Researcher: The target is a DUF1844 domain-containing protein from a Planctomycetota bacterium: MAASDPGMPDPADAQPRTMTFLTFLRGLANEALIQFGSIPHPLTGERSVNLPYAAATVEILGILLDKSEGRRTPEEDEYLRTVVKSLGERLAKARAESAGTP

The starting nanobody, numbered sequentially along its chain, is: QVQLVESGGGSVQAGGSLRLSCAASGSTSIIFQMAWFRQAPGKGREGVAVIGDRTYYADAVKGRFTISQDNAKNTLYLQMNSLKPEDTAMYYCAATPLNFTRDSAFRPANYDYWGQGTQVTVSS

A model of the two together, with the target as the first chain:
Amino acid sequence: MAASDPGMPDPADAQPRTMTFLTFLRGLANEALIQFGSIPHPLTGERSVNLPYAAATVEILGILLDKSEGRRTPEEDEYLRTVVKSLGERLAKARAESAGTP
Amino acid sequence: QVQLVESGGGSVQAGGSLRLSCAASGSTSIIFQMAWFRQAPGKGREGVAVIGDRTYYADAVKGRFTISQDNAKNTLYLQMNSLKPEDTAMYYCAATPLNFTRDSAFRPANYDYWGQGTQVTVSS
Repeated sequence: MAASDPGMPDPADAQPRTMTFLTFLRGLANEALIQFGSIPHPLTGERSVNLPYAAATVEILGILLDKSEGRRTPEEDEYLRTVVKSLGERLAKARAESAGTP
Repeated sequence: QVQLVESGGGSVQAGGSLRLSCAASGSTSIIFQMAWFRQAPGKGREGVAVIGDRTYYADAVKGRFTISQDNAKNTLYLQMNSLKPEDTAMYYCAATPLNFTRDSAFRPANYDYWGQGTQVTVSS
């Protein structure tokens, strides 16, 4: 609810888009995808796999899922639950491939 | 939660056209990438077309099918022209909040939300 609708800032103030929990989570998910090699690195344009860093980022997302319980909007909740599950499954698969097939 | 519902399937003779629709509802603002997949009897799901940062098409449908979306209505479309009997399949709408490119964008395991499917049957 925007309690200040009558006084809402003029777009001419040129404010950058506001960082929200959802945009922060999207950034972390993108970082994980870069570390999995799923998308190119934004600075170099190259793809590489850094599984330890991917694992750390997935762990961070899981911590955020736990610590934000009960304080997420419906969109934040759906996003975070979905990406933790999807990236967690990707991490498990990548680890199995790195360890070889038993 | 995100729900996807396909419509527009049916029977058509070879050379005909169909337009599939997929209505998204729920937390749709989190969706980054959407796709159409298809599954013929006895086969796995295969990617048909993907829309997100970029648009991708499977070689088998390139030049005949067009994926598009209406952001105002949260609707994904697949325009299918010059249909062939081998296009006969159950067609599924899929979505993900993540960004996958090229071959990864065609992997069913990379999509988190799925519709129930709509049947397309193309007769000779």

Modeller: Every structure and binding effect here is a computer prediction, not a measurement.

Researcher: In CDR3, the binder's Tyr113 rests against and hydrogen-bonds to the target's Glu78 and Thr82. Is the effect of changing tyrosine 113 to glycine positive, negative or null?

Modeller: Strongly negative for predicted affinity. The mutant has no reliable binding pose. Glycine offers neither ring nor hydroxyl, and its flexibility may also loosen the loop.

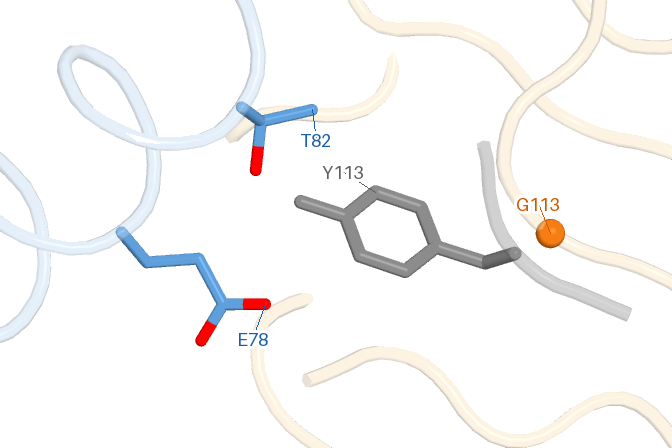
Tyrosine 113 to glycine beside target Glu78 and Thr82, with the old side chain gray, the new residue orange and the target blue. Throughout, dashed lines are the polar contacts of just the one model drawn; the text counts only contacts that most of the models share.

Researcher: Ile30 in CDR1 touches target Glu75, Glu78 and Tyr79, and makes a backbone hydrogen bond with target Arg26. How should isoleucine 30 to aspartate rank against the parent sequence?

Modeller: Far below it in predicted binding, again without a trustworthy pose. A carboxylate beside two glutamates probably brings repulsion where there was nonpolar contact.

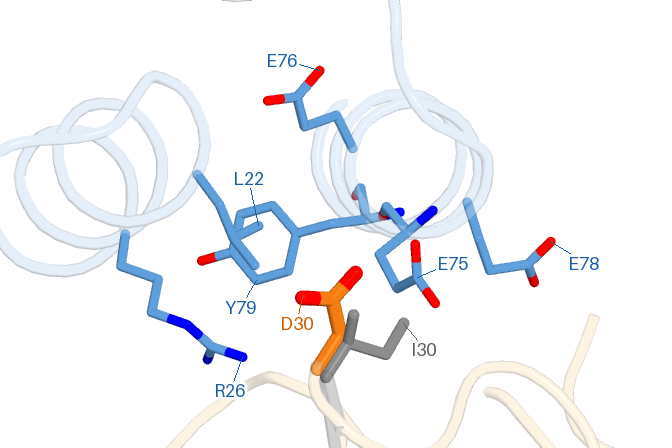
Isoleucine 30 to aspartate, overlaid on the parent pose near target Arg26, Glu75, Glu78 and Tyr79.

Researcher: Ser104 in CDR3 has no lasting contact with the target. Tell me plainly whether serine 104 to aspartate helps or harms binding.

Modeller: It is predicted to help. Asp104 forms a salt bridge with target Arg90, so an idle position likely gains a useful charge pair. The binder's Met34 and Gln69 also pick up contacts with the target's N-terminus. This mutant becomes the parent sequence.

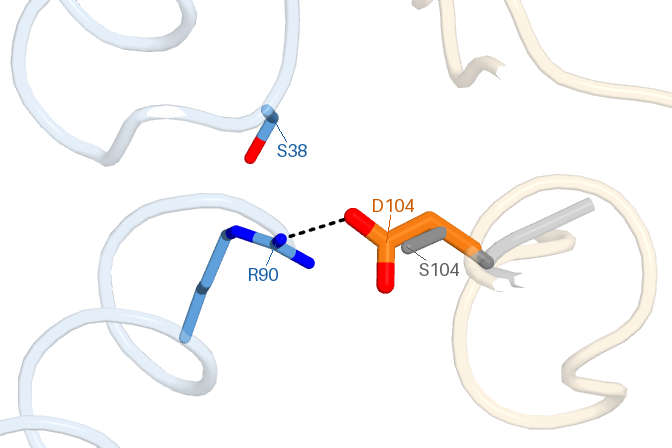
Serine 104 to aspartate, with target Ser38 and Arg90.

Researcher: Leu98 in CDR3 nestles among target Leu33, Val83 and Leu87. How would you describe the impact of leucine 98 to histidine?

Modeller: Very negative, by prediction. Of those partners, histidine keeps only Leu33. The binder shifts and loses contacts with the target's N-terminus. A polar ring seems poorly suited to this greasy patch.

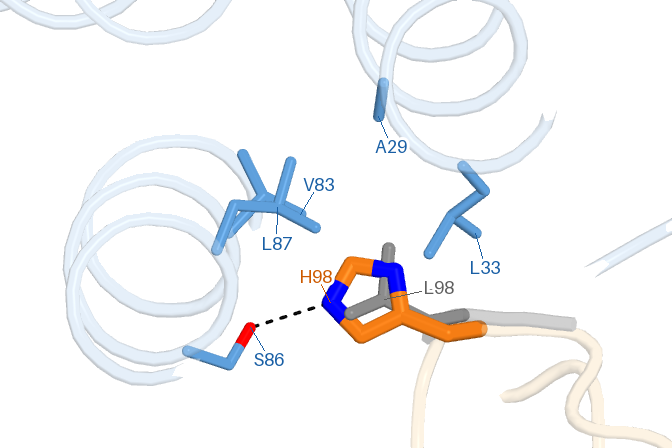
Leucine 98 to histidine among target Leu33, Val83 and Leu87.

Researcher: Ile31 in CDR1 touches target Met1. Suppose we change isoleucine 31 to tryptophan. Does the nanobody become a poorer binder?

Modeller: No, a better one is predicted. Trp31 lies against target Leu22, Thr23, Arg26, Glu75 and Tyr79, and hydrogen-bonds to Glu75. The broad indole probably suits this site because it covers nonpolar surface while donating a hydrogen bond.

The pose moves too. The binder's Asp53 pairs with Arg26, and its Phe32 and Pro97 gain interactions with Tyr79, while Ile30 leaves Glu75, Glu78 and Tyr79. Trp31 joins Asp104 in the parent sequence.

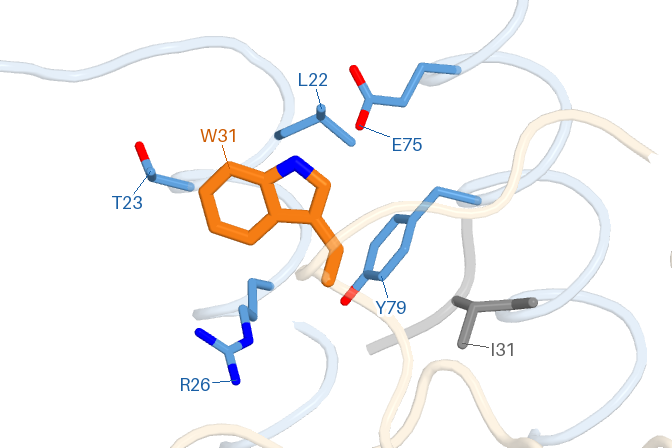
Isoleucine 31 to tryptophan, with the old binder overlaid on the new pose beside target Leu22, Thr23, Arg26, Glu75 and Tyr79.

Researcher: Pro97 in CDR3 sits against target Tyr79, Thr82 and Val83, with a backbone hydrogen bond to Tyr79. Would you expect proline 97 to threonine to destabilise the complex?

Modeller: Yes, severe destabilisation is expected, and no dependable pose emerges. Proline's ring may both fit this surface and hold the loop in shape.

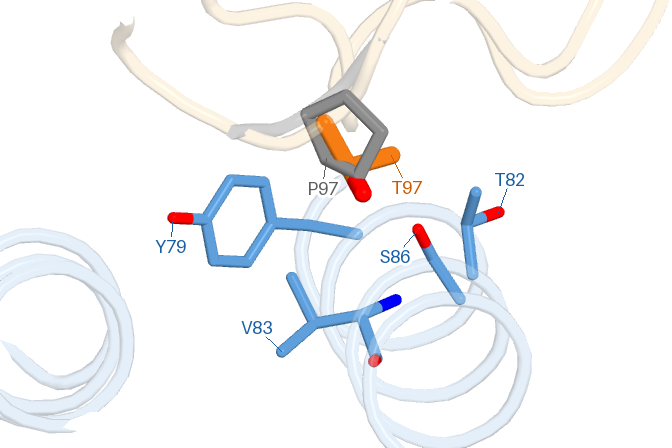
Proline 97 to threonine, overlaid on the parent pose near target Tyr79, Thr82 and Val83.

Researcher: Phe100 in CDR3 contacts target Leu33, Ile39 and Arg90. Is phenylalanine 100 to threonine positive, negative or null for affinity?

Modeller: The prediction is sharply negative. Threonine reaches only Leu33, and is probably too small to span the site. The binder's Thr101 gains contacts with target Ile39 and Arg47, but Asp104 loses the salt bridge it now makes with Arg47 in the parent.

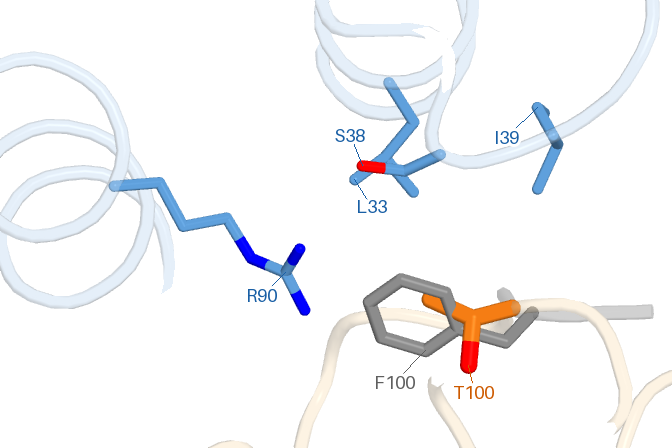
Phenylalanine 100 to threonine, with target Leu33, Ile39 and Arg90.

Researcher: Ser27 in CDR1 lies against target Pro74 and Glu75. Where should serine 27 to threonine rank?

Modeller: Above the parent in predicted binding. Thr27 hydrogen-bonds to target Glu78 through both side chain and backbone. Its extra methyl may steady the hydroxyl's orientation. That apparently outweighs the loss of hydrogen bonds from the binder's Ser29 to Glu75, and from Tyr113 to Glu78 and target Thr82. The parent sequence now carries Thr27, Trp31 and Asp104.

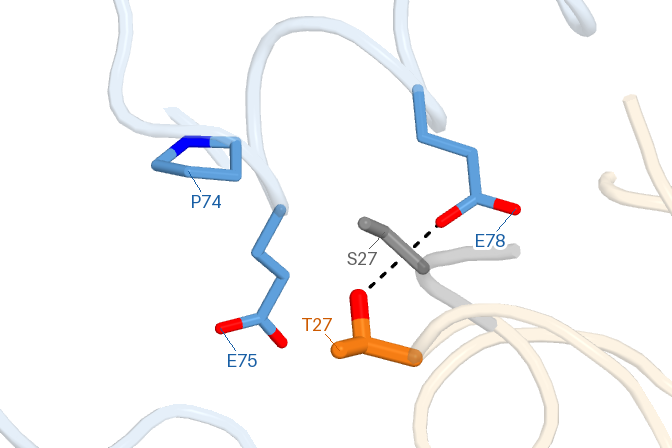
Serine 27 to threonine beside target Pro74, Glu75 and Glu78.

Researcher: Asp112 in CDR3 hydrogen-bonds to target Ser86 and sits near the like charge of target Glu89. Does aspartate 112 to glutamate help or harm?

Modeller: It harms predicted binding. Glu112 keeps the bond and also leans on Ser86, but the binder's Thr27 loses a hydrogen bond to target Glu78. The local contacts alone do not explain the decline.

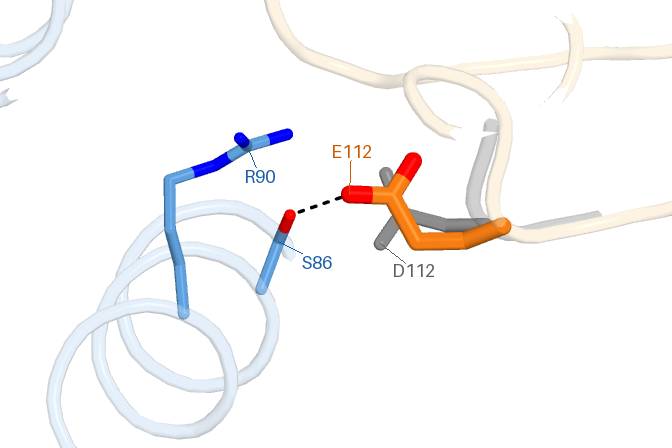
Aspartate 112 to glutamate, with target Ser86 and Arg90.

Researcher: Phe32 in CDR1 rests on target Thr82. What is the impact of phenylalanine 32 to proline?

Modeller: Most likely negative, in the model. Pro32 touches target Arg26 instead, while the binder's Trp31 loses Arg26 and target Leu22. Thr28 gains hydrogen bonds to target Glu78 as Thr27 loses its backbone one. Removing the aromatic ring may unsettle the whole loop.

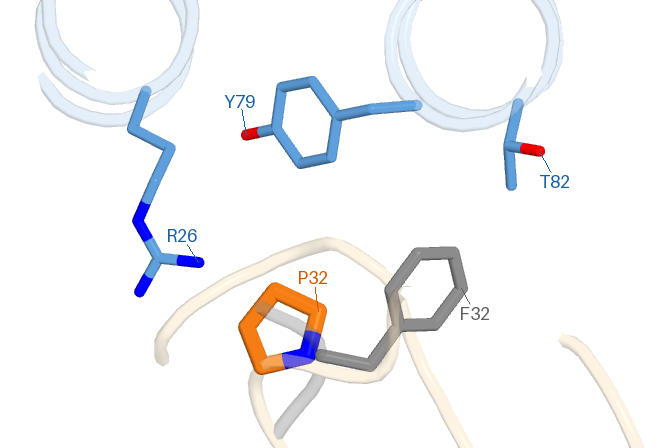
Phenylalanine 32 to proline near target Arg26, Tyr79 and Thr82.

Researcher: In the current parent, Leu98 touches target Leu33, Leu87 and Arg90. Would leucine 98 to histidine make a poorer binder in this setting?

Modeller: Yes, a much poorer one is predicted. Histidine contacts target Leu33, Val83 and Leu87 and hydrogen-bonds to Ser86, and the binder's Asp112 pairs with Arg90. Yet the pose shifts, breaking Thr27's bonds to target Glu78 and Pro97's to target Tyr79. The new polar interactions apparently cannot replace leucine's nonpolar fit.

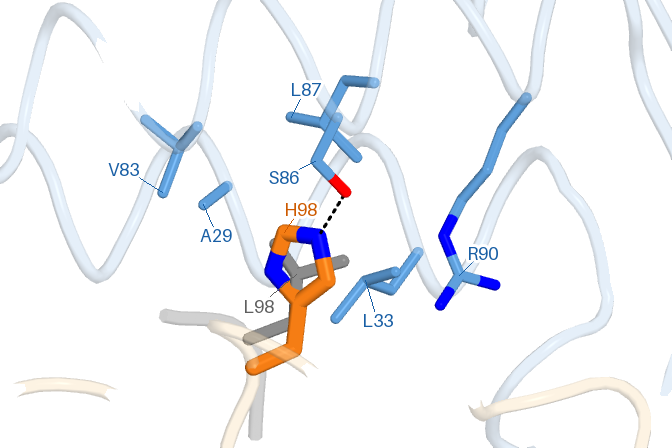
Leucine 98 to histidine, with target Leu33, Val83, Ser86, Leu87 and Arg90.

Researcher: Pro97 still contacts target Tyr79, Thr82 and Val83. Would proline 97 to valine destabilise the complex?

Modeller: Yes, the modelled complex is less stable. Valine touches the same residues but lacks the backbone bond to Tyr79. The binder shifts, Phe32 leaves Thr82, and Asp112 loses its bond to target Ser86. Being nonpolar seems insufficient without proline's constraint.

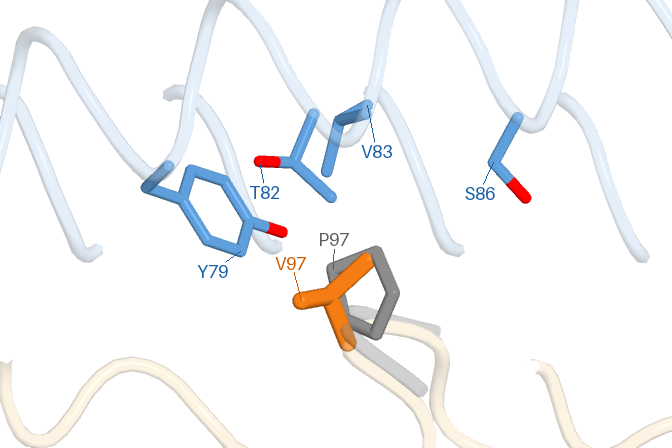
Proline 97 to valine against target Tyr79, Thr82 and Val83.

Researcher: Asp104 has its salt bridge to target Arg47. Is aspartate 104 to phenylalanine positive, negative or null?

Modeller: Heavily negative for computed affinity. The ring lies against target Ser38, Ile39 and Arg47, but the charge pair is gone and the binder's Phe100 loses Ile39. As with the comparison to serine, negative charge appears to be what matters here.

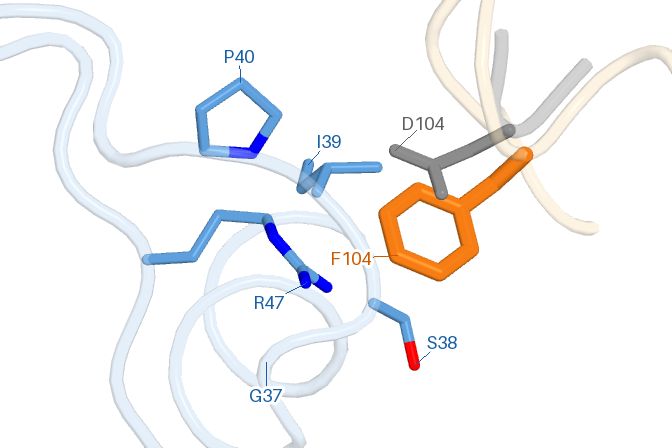
Aspartate 104 to phenylalanine beside target Ser38, Ile39 and Arg47.

Researcher: Asn99 in CDR3 only grazes target Asn30, Leu33 and Ile39. How does asparagine 99 to phenylalanine rank?

Modeller: Below the parent, by prediction. Phe99 reaches target Arg26, and the binder's Val2 and Tyr113 gain contacts with target Glu78. However, Thr27 loses its bonds to Glu78 and Phe32 leaves target Thr82. The added bulk may disturb the seating of CDR1.

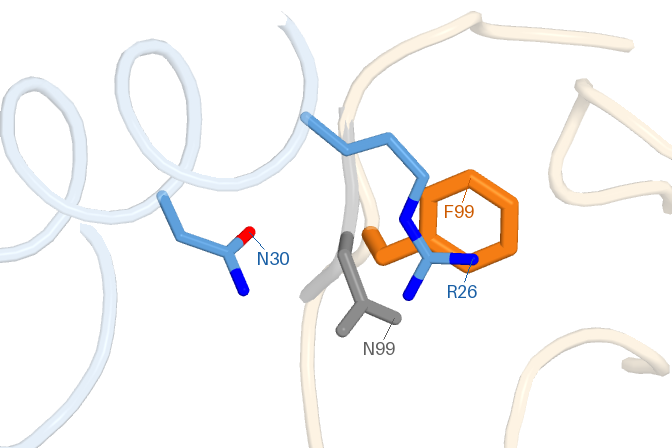
Asparagine 99 to phenylalanine near target Arg26 and Asn30.

Researcher: Take Pro97 again, against target Tyr79, Thr82 and Val83. Does proline 97 to phenylalanine help or harm?

Modeller: It is predicted to harm binding greatly. Phe97 touches target Glu78, Tyr79 and Thr82, giving up Val83 and the backbone bond. The pose moves, costing contacts from the binder's Thr27, Phe32 and Asp112. Together with threonine and valine, this suggests the site needs proline's compact, rigid shape.

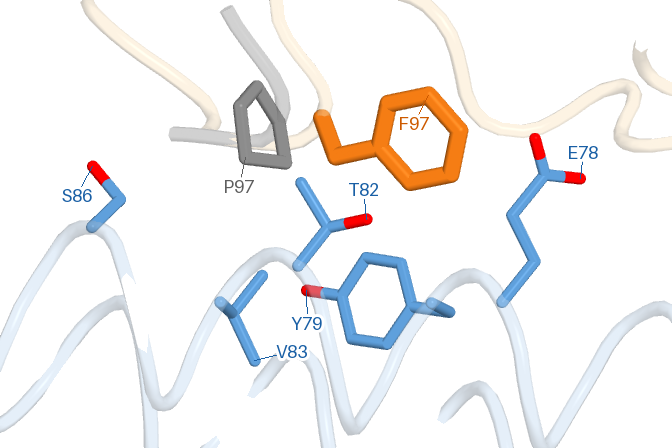
Proline 97 to phenylalanine, with target Glu78, Tyr79, Thr82 and Val83.

Researcher: Phe32 still rests on target Thr82. How would you describe the impact of phenylalanine 32 to glutamate?

Modeller: The expected impact is large and negative. Glu32 forms a salt bridge with target Arg26, but the binder shifts, Trp31 loses target Leu22, and Thr27's hydrogen bonds to target Glu78 break. Like proline, glutamate trades Thr82 for Arg26, which suggests the aromatic ring helps keep CDR1 in place.

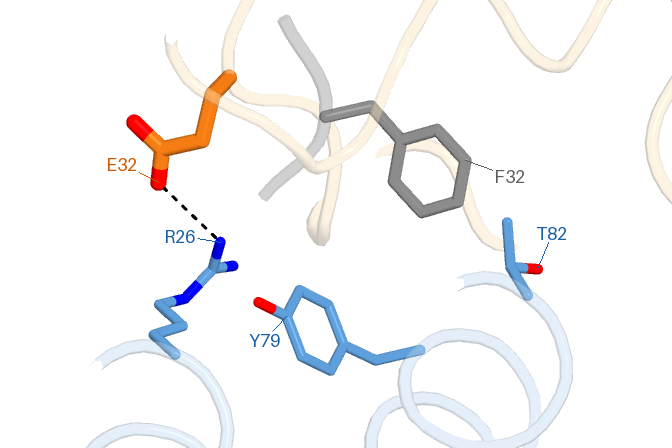
Phenylalanine 32 to glutamate, with target Arg26, Tyr79 and Thr82.

Researcher: Which design comes out best overall?

Modeller: The one combining serine 27 to threonine, isoleucine 31 to tryptophan and serine 104 to aspartate. It has a confidently modelled interface and is predicted to bind far better than the start.

Its sequence is: QVQLVESGGGSVQAGGSLRLSCAASGTTSIWFQMAWFRQAPGKGREGVAVIGDRTYYADAVKGRFTISQDNAKNTLYLQMNSLKPEDTAMYYCAATPLNFTRDDAFRPANYDYWGQGTQVTVSS

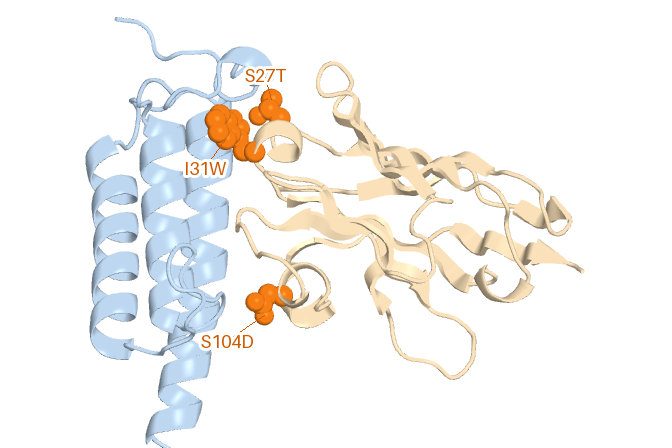
The final complex, with the target pale blue, the binder pale orange and the changed side chains as orange spheres.

Researcher: What does this target want from a binder?

Modeller: The predictions favor nonpolar and aromatic side chains across its helices. Tryptophan at binder position 31 covers the site around target Leu22, Arg26 and Tyr79. Proline at 97 and the rings of Phe32 and Tyr113 meet target Thr82, while Leu98 and Phe100 cover target Leu33 and its neighbours.

Around these, they favor matched polar groups: threonine at 27 for target Glu78, aspartate at 104 for target Arg47, and the shorter acid at 112 for target Ser86. The binder's Asp53 and Asn110 also engage target Arg26 and Arg90 respectively, though neither is varied here.

They argue against replacing Pro97, removing the aromatic rings, or introducing histidine at 98, aspartate at 30 or phenylalanine at 99 or 104. A new salt bridge or hydrogen bond is no guarantee of better predicted binding, especially when it displaces contacts elsewhere.